# Mutations in a nanobody modelled against a nucleoside phosphorylase

A tyrosine sits on a β-strand near the amino terminus of the target, a bacterial pyrimidine/purine nucleoside phosphorylase, with a second aromatic residue immediately after it. The binder was a 118-residue nanobody. All structures and binding effects described here came from computation, and none was measured.

Target sequence: MIAVNEYFGGSVMSLGYTTAAGKSSVGVINEGEFEFGTSQHETMTLVEGQLEVLLPEAEAWQTYGPGEAFEVPAGASFQVKATAPVAYLCQYR

Starting nanobody: QVQLQESGGGLVQAGGSLRLSCAASGYIFSILNMGWYRQAPGKEREFVAAILDSGSTNYADSVKGRFTISRDNAKNTVYLQMNSLKPEDTAVYYCAAWLNDYPGELYWGQGTQVTVSS

Predicted complex (target, then binder):
């Protein structure tokens, strides 16, 4: 029912779950640089820490902190950079 | 491990066409999402097009109407048909694959050069 997910050799870990509104995950991105592909539209909200993000077709990296969110369309990808661990909520709607 | 091999790059005049291919192995192709990305010298790698395992597609605005992504699950291959090529399409083109995961980890090919001369 609650899924435990491991990515990038344990550098990103999440707990996946389903609500009436759709799938969600909460997770931690450790220090590092990663690129994620999407299969559904996503909204990622930062809970703790600071994340630099390069969105699809963006010209520049943008920094997000706690309470801030960004969206990524389905069938795309985005890059992230973290200098310390970052906690997030991701909603797939 | 997913292994991806691109082919079909080359030199073409502006207004011309190329078709890129990417053969995938090491995983069940029909459940992979596939995409094409490109990187010009001195720039970040950018998204070009994707085709999901469902067959749904997405394109960067700069290529809509000119590029078409397709897949042949029997041949474990994804294609990028590039028409009406412009000099600004010059880049190394990379094939990518990812699963329907949360997040989806990307696997990359080696890249194939596309050069569009004016």
């Amino acid at each position: 029912m609650i899924a435990v997910n491991e990515y990038f050799g344990g550098s990103v870990m999440s707990l996946g779950y389903t609500t009436a509104a759709g799938k969600s995950s909460v997770g931690v991105i450790n220090e590092g640089e990663f690129e994620f592909g999407t299969s559904q539209h996503e909204t990622m909200t930062l809970v703790e820490g600071q994340l630099e993000v390069l969105l699809p077709e963006a010209e520049a990296w943008q920094t997000y902190g706690p309470g801030e969110a960004f969206e990524v369309p389905a069938g795309a990808s985005f890059q992230v950079k973290a200098t310390a661990p970052v906690a997030y909520l991701c909603q797939y709607r | 491990q997913v292994q991806l091999q691109e082919s079909g790059g080359g030199l073409v005049q502006a207004g011309g066409s190329l078709r890129l291919s990417c053969a995938a192995s090491g995983y069940i192709f029909s459940i992979l999402n596939m995409g094409w990305y490109r990187q010009a010298p001195g720039k970040e790698r950018e998204f070009v097009a994707a085709i999901l395992d469902s067959g749904s597609t997405n394109y960067a605005d700069s290529v809509k109407g000119r590029f078409t992504i397709s897949r042949d699950n029997a041949k474990n291959t994804v294609y990028l048909q590039m028409n009406s090529l412009k000099p600004e399409d010059t880049a190394v083109y990379y094939c990518a694959a990812w699963l329907n995961d949360y997040p989806g980890e990307l696997y990359w090919g080696q890249g194939t050069q596309v050069t569009v001369s004016s």

Residues were numbered sequentially along each chain, without an antibody numbering scheme. The starting design had no reliably predicted binding pose.

## Trial 1: Trp98 to Tyr

Trp98 to Tyr in the binder's CDR3, compared with the starting design, was predicted to reduce affinity for the target. The mutation made the aromatic side chain smaller and added a hydroxyl. Neither design had a dependable pose, so contacts could not explain the difference, and Trp98 was kept.

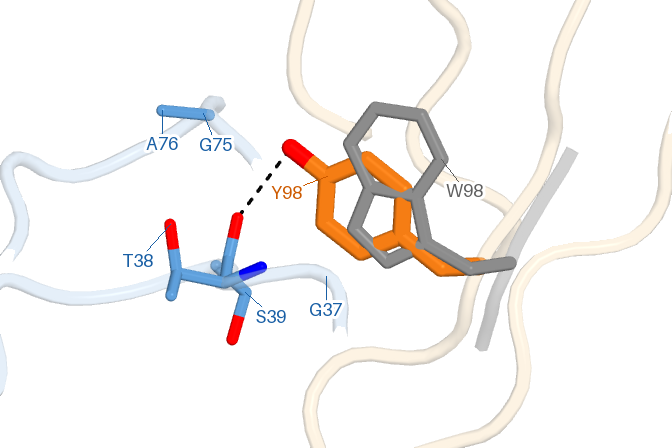
Trp98 to Tyr with target Gly37, Thr38 and Ser39, showing the old side chain in gray, the new one in orange and target residues in blue. Dashes in these pictures mark polar contacts in a single prediction; the text follows the consensus of the predictions, so the two can differ.

## Trial 2: Pro103 to Tyr and Leu106 to Phe

Introduced into CDR3 of the starting design, Pro103 to Tyr and Leu106 to Phe loosened predicted binding. The added aromatic rings offered more surface for burial, but the nanobody's placement remained uncertain. Both were discarded.

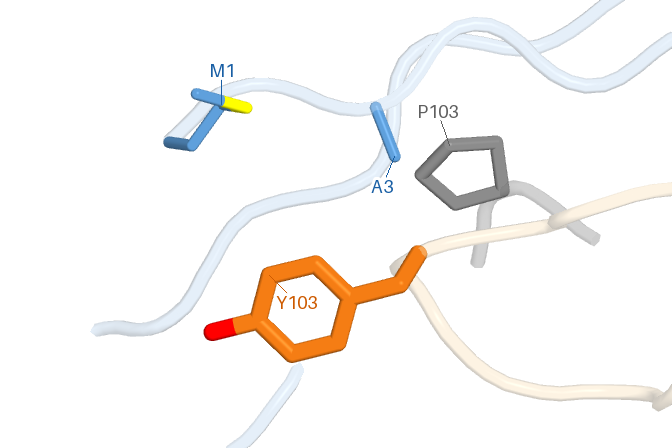
Pro103 to Tyr with target Met1 and Ala3, the old binder superimposed on the new pose.

## Trial 3: Leu52 to Met

On the modelled evidence, Leu52 to Met in CDR2 was a loss for binding relative to the starting design. A branched hydrophobic side chain became a longer, more flexible one. No trustworthy interface emerged to show why this mattered, and Leu52 stayed.

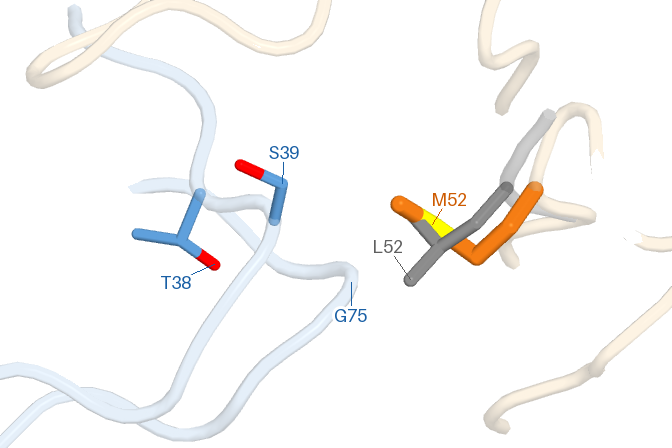
Leu52 to Met with target Thr38, Ser39 and Gly75.

## Trial 4: Ala50 to Pro and Leu106 to Trp

Ala50 to Pro in CDR2 and Leu106 to Trp in CDR3 were together predicted to lower affinity below that of the starting design. Proline removes a backbone hydrogen-bond donor, and tryptophan needs considerable room. With the pose still unresolved, neither effect could be established as the cause, and the pair was dropped.

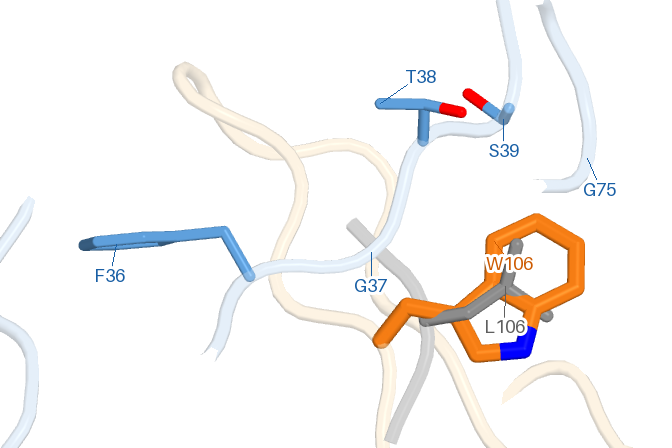
Leu106 to Trp with target Phe36, Gly37 and Thr38, the old binder superimposed on the new pose.

## Trial 5: Asn33 to Leu and Gly104 to Leu

Engineered into the starting design, Asn33 to Leu in CDR1 and Gly104 to Leu in CDR3 weakened computed binding. One removed a polar amide and the other restricted a flexible backbone position. There were again no reliable contacts to interpret, and the starting sequence remained the best design so far.

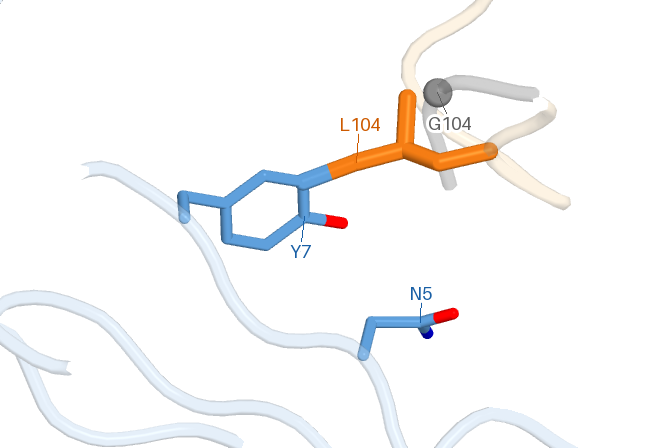
Gly104 to Leu with target Asn5 and Tyr7, the old binder superimposed on the new pose.

## Trial 6: Asn100 to Asp and Pro103 to Glu

Taken together, Asn100 to Asp and Pro103 to Glu in CDR3 were a large predicted gain for binding over the starting design. A well-defined pose appeared, in which binder Asp100 hydrogen-bonded to target Ser39. Binder Glu103 lay against target Tyr7, Phe36 and Tyr92, forming a backbone hydrogen bond to Tyr7 and a hydrogen bond to Tyr92, although its charge sat close to that of target Glu42.

Carboxylates are good acceptors for serine and tyrosine hydroxyls, and replacing proline frees a backbone amide. Either feature may have helped, but the two mutations' contributions could not be separated. Both were carried forward.

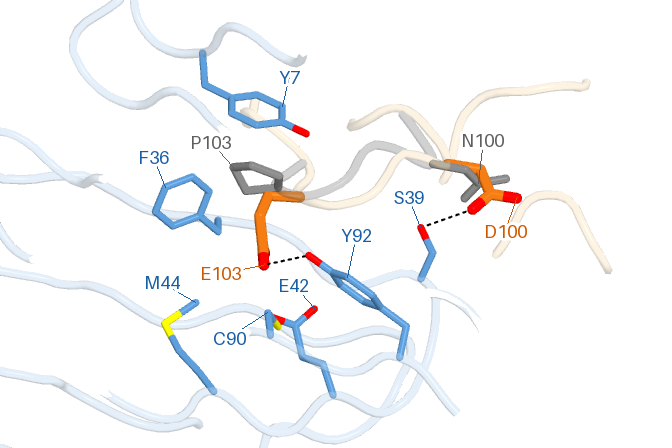
Pro103 to Glu and Asn100 to Asp with target Tyr7, Phe36, Ser39, Glu42 and Tyr92.

## Trial 7: Glu103 to Phe and Leu106 to Thr

Glu103 to Phe with Leu106 to Thr, compared with the best design so far, was predicted to reduce affinity sharply. The pose became unreliable. Binder Leu106 had rested on target Glu35, Phe36 and Gly37, which a smaller, more polar threonine might cover poorly. A rigid ring at binder position 103 might also have fitted badly among the target's aromatics. Neither mutation was retained.

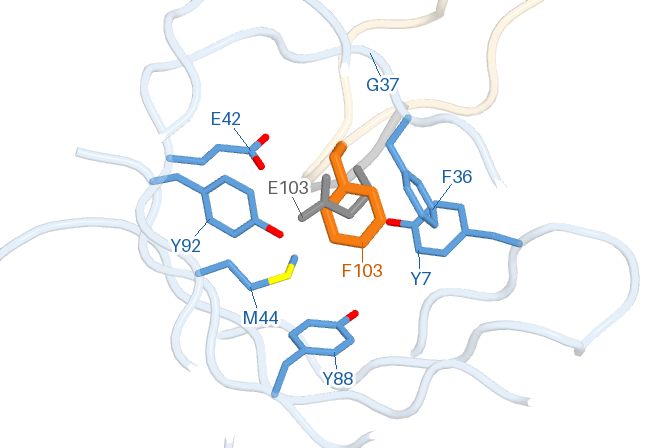
Glu103 to Phe with target Tyr7, Phe36, Glu42 and Tyr92.

## Trial 8: Ala50 to Asp and Asp100 to Glu

Built into the best design so far, Ala50 to Asp and Asp100 to Glu greatly loosened modelled binding. No dependable pose remained. Binder Ala50 had touched target Gly75, a contact that could leave a carboxylate poorly solvated, while lengthening binder Asp100 could have disturbed its hydrogen bond to target Ser39. Both mutations were rejected.

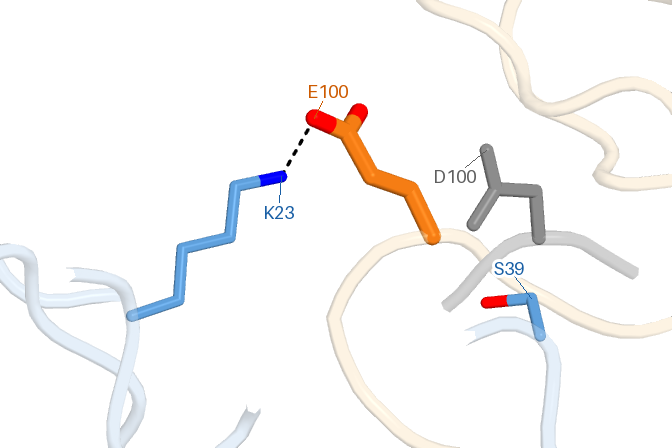
Asp100 to Glu with target Lys23 and Ser39.

## Trial 9: Asp101 to Tyr and Glu103 to Tyr

By prediction, Asp101 to Tyr with Glu103 to Tyr was a large loss for binding against the best design so far. Both original CDR3 residues had contacted target Tyr7, and the variant could not be placed with confidence. Two new rings may have crowded that tyrosine, though the loss of two negative charges could also have contributed. The acidic residues were kept.

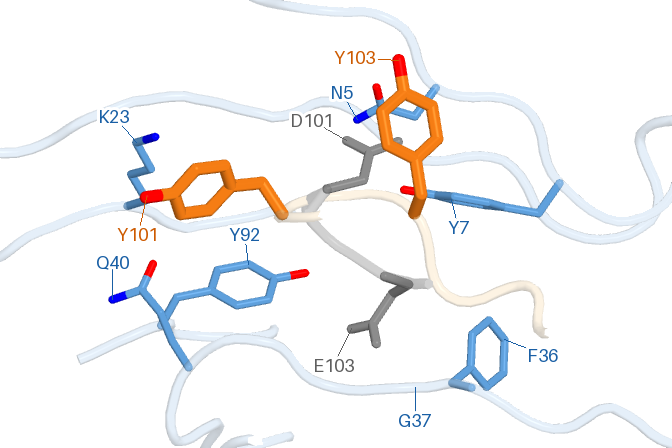
Glu103 to Tyr and Asp101 to Tyr with target Asn5, Tyr7, Phe36 and Tyr92.

## Trial 10: Tyr102 to Glu and Leu106 to Val

Tyr102 to Glu and Leu106 to Val in CDR3 were predicted to leave affinity far below that of the best design so far. Binder Tyr102 had spread across target Gly16, Lys23, Ser24, Ser25 and Tyr92, with a backbone hydrogen bond to Tyr92. Glutamate lacks its flat surface, and valine shortened the side chain facing target Glu35 to Gly37. Either change could have caused the loss of a defined pose, and neither was adopted.

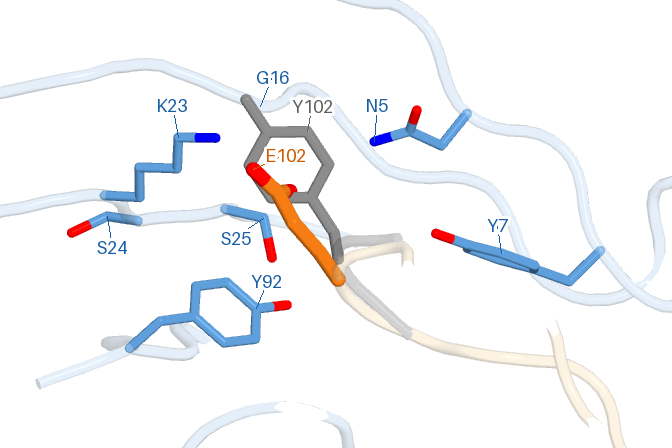
Tyr102 to Glu with target Gly16, Lys23, Ser24, Ser25 and Tyr92.

## Trial 11: Asn58 to Asp and Leu99 to Ser

Placed in the best design so far, Asn58 to Asp in CDR2 and Leu99 to Ser in CDR3 severely weakened predicted binding. The pose was no longer credible. Binder Asn58 had hydrogen-bonded to the backbone of target Ala74 and Gly75, and aspartate cannot donate to a carbonyl as asparagine can. Binder Leu99 had only grazed target Ser39 but might have supported its own loop. Both original residues stayed.

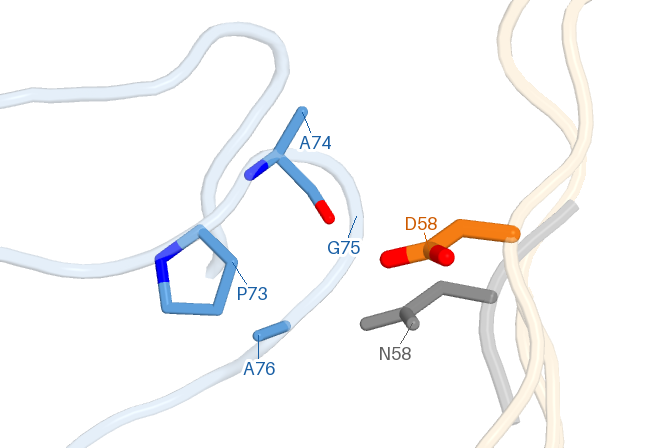
Asn58 to Asp with target Pro73, Ala74, Gly75 and Ala76.

## Trial 12: Tyr102 to Ile

In the calculations, Tyr102 to Ile was a large loss for binding relative to the best design so far. The nanobody still had a defined pose. Binder Ile102 kept the backbone hydrogen bond to target Tyr92, packed against Ser25 and Tyr92, and reached Asn5, but it lost Gly16, Lys23 and Ser24. Binder Glu103 gained a hydrogen bond to target Tyr7, which did not compensate.

This single mutation suggested that the strand surface needed tyrosine's breadth and reach, and that hydrophobicity alone was insufficient. That reading also fitted the earlier glutamate variant. Tyr102 was retained.

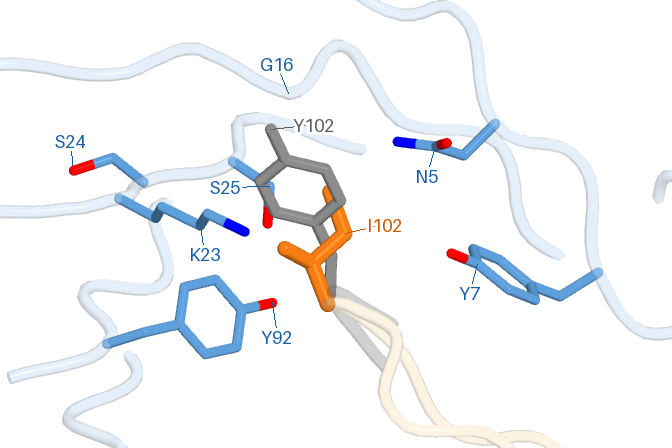
Tyr102 to Ile with target Asn5, Gly16, Lys23, Ser24, Ser25 and Tyr92.

## Trial 13: Glu103 to Ser and Glu105 to Thr

Glu103 to Ser with Glu105 to Thr in CDR3, compared with the best design so far, was predicted to reduce affinity greatly. The pose became uncertain. Binder Glu105 had lain against target Phe8 and hydrogen-bonded to its backbone. The shorter side chains may have failed to reach Phe8 and the neighboring aromatic cluster, respectively. Both mutations were set aside.

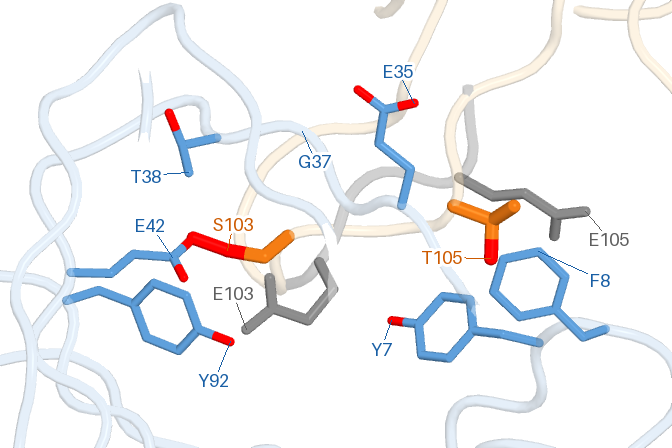
Glu103 to Ser and Glu105 to Thr with target Tyr7, Phe8, Glu42 and Tyr92.

## Trial 14: Leu52 to Lys and Asp100 to Leu

Introduced into the best design so far, Leu52 to Lys and Asp100 to Leu markedly loosened computed binding, a large loss. No reliable pose was found. Binder Leu52 had packed against target Ser39 and Gly75, where lysine would bring an unpartnered charge, and a leucine side chain at position 100 could not hydrogen-bond to Ser39. Either could have been responsible, and neither was carried forward.

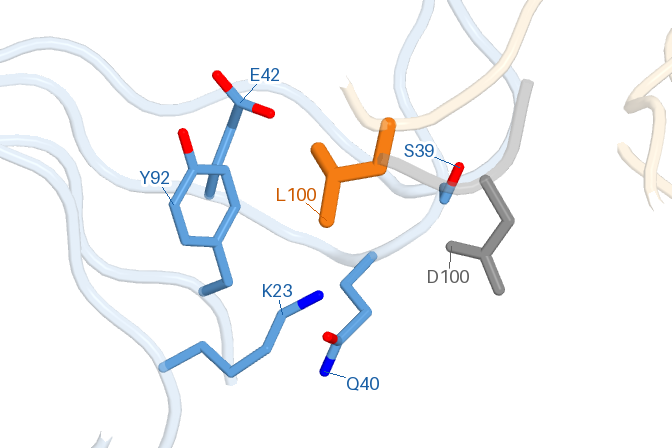
Asp100 to Leu with target Lys23, Ser39 and Glu42, the variant superimposed on the earlier design's pose.

## Trial 15: Glu103 to Leu

As modelled, Glu103 to Leu was a gain for binding over the best design so far. Binder Leu103 kept the backbone hydrogen bond to target Tyr7 and the packing against Tyr7 and Phe36, added Met44 and Phe78, and removed the like-charge pairing with Glu42. Its contacts with target Tyr92 were lost, as was the backbone hydrogen bond from binder Tyr102 to that residue.

Nonpolar packing and relief of repulsion apparently outweighed those losses, so the glutamate's charge was dispensable. Leucine may have filled a space for which serine was too small and aromatic rings too bulky, although those were only tested alongside other mutations. Leu103 was carried forward.

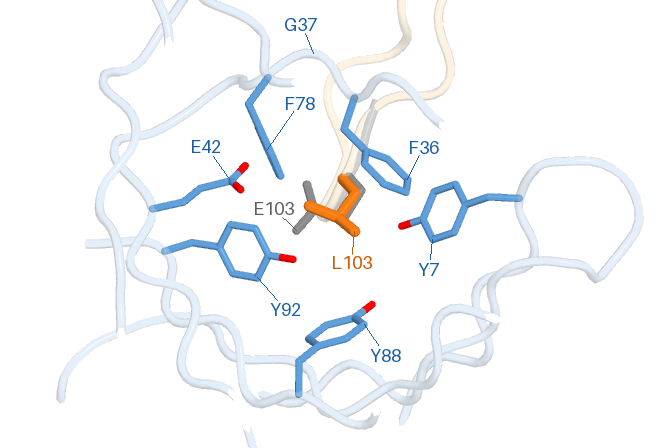
Glu103 to Leu with target Tyr7, Phe36, Glu42, Phe78 and Tyr92.

## Trial 16: Ile28 to Pro and Ser56 to Asp

Ile28 to Pro in CDR1 with Ser56 to Asp in CDR2, compared with the best design so far, was predicted to enhance affinity. Neither position touched the target consistently before or after, and binder Leu103 lost its contact with target Phe78. The contacts therefore did not explain the gain, although altered loop conformation was one possibility. Both mutations were kept.

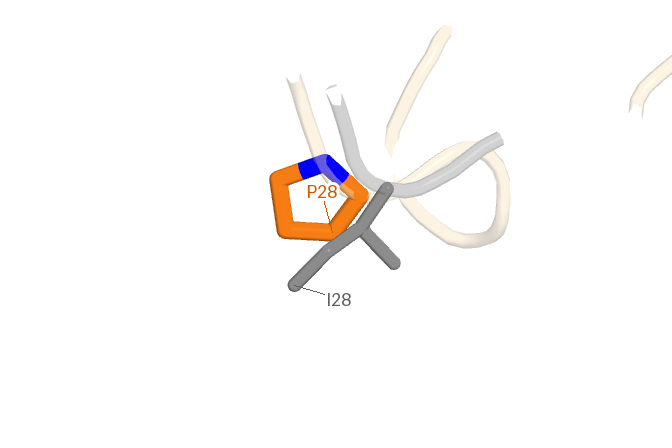
Ile28 to Pro, with no target residue near enough to be drawn.

## The final design

The best design overall carried Ile28 to Pro, Ser56 to Asp, Asn100 to Asp and Pro103 to Leu. It had a confidently modelled interface and was predicted to bind far better than the starting nanobody.

Final nanobody: QVQLQESGGGLVQAGGSLRLSCAASGYPFSILNMGWYRQAPGKEREFVAAILDSGDTNYADSVKGRFTISRDNAKNTVYLQMNSLKPEDTAVYYCAAWLDDYLGELYWGQGTQVTVSS

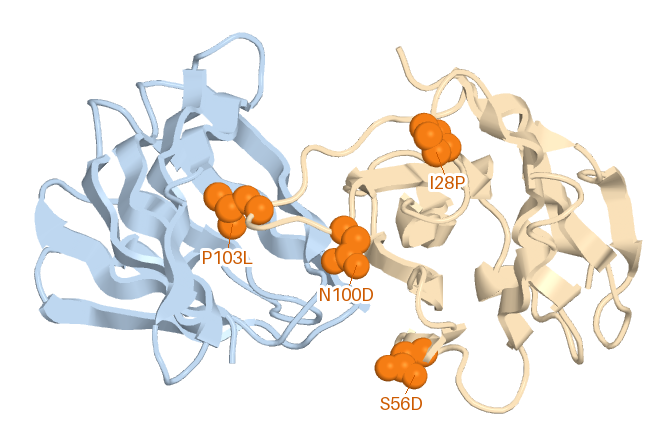
The final complex, with the target in pale blue, the binder in pale orange and side chains that differ from the start as orange spheres.

## What the predictions favored for this target

CDR3 carried most of the interface, and single mutations supported two preferences there. The predictions favored a broad tyrosine at binder position 102, across target Asn5, Gly16, Lys23, Ser24 and Tyr92, and a medium-sized nonpolar leucine at 103, against target Tyr7, Phe36 and Met44. Nearby, binder Trp98 packed on target Gly37 and Thr38, Gly104 paired backbone to backbone with Gly37, Glu105 bonded to the Phe8 backbone, and Leu106 covered Glu35 and Phe36.

Elsewhere, the models favored short polar partners for target Ser39, supplied by binder Asn33 and Asp100. Target Gly75 was met by the nonpolar Ala50 and Leu52 and by the amide of Asn58, while framework Tyr37 hydrogen-bonded to target Ser77. Binder Asp61 remained near target Glu57, a possible repulsion that went untested.

The predictions argued against replacing the ring at binder position 102 or placing a negative charge beside target Glu42. Less certainly, because the evidence came from paired mutations, they disfavored aromatic or very small residues at 103, shorter side chains at 105 and 106, and new charges facing target Gly75.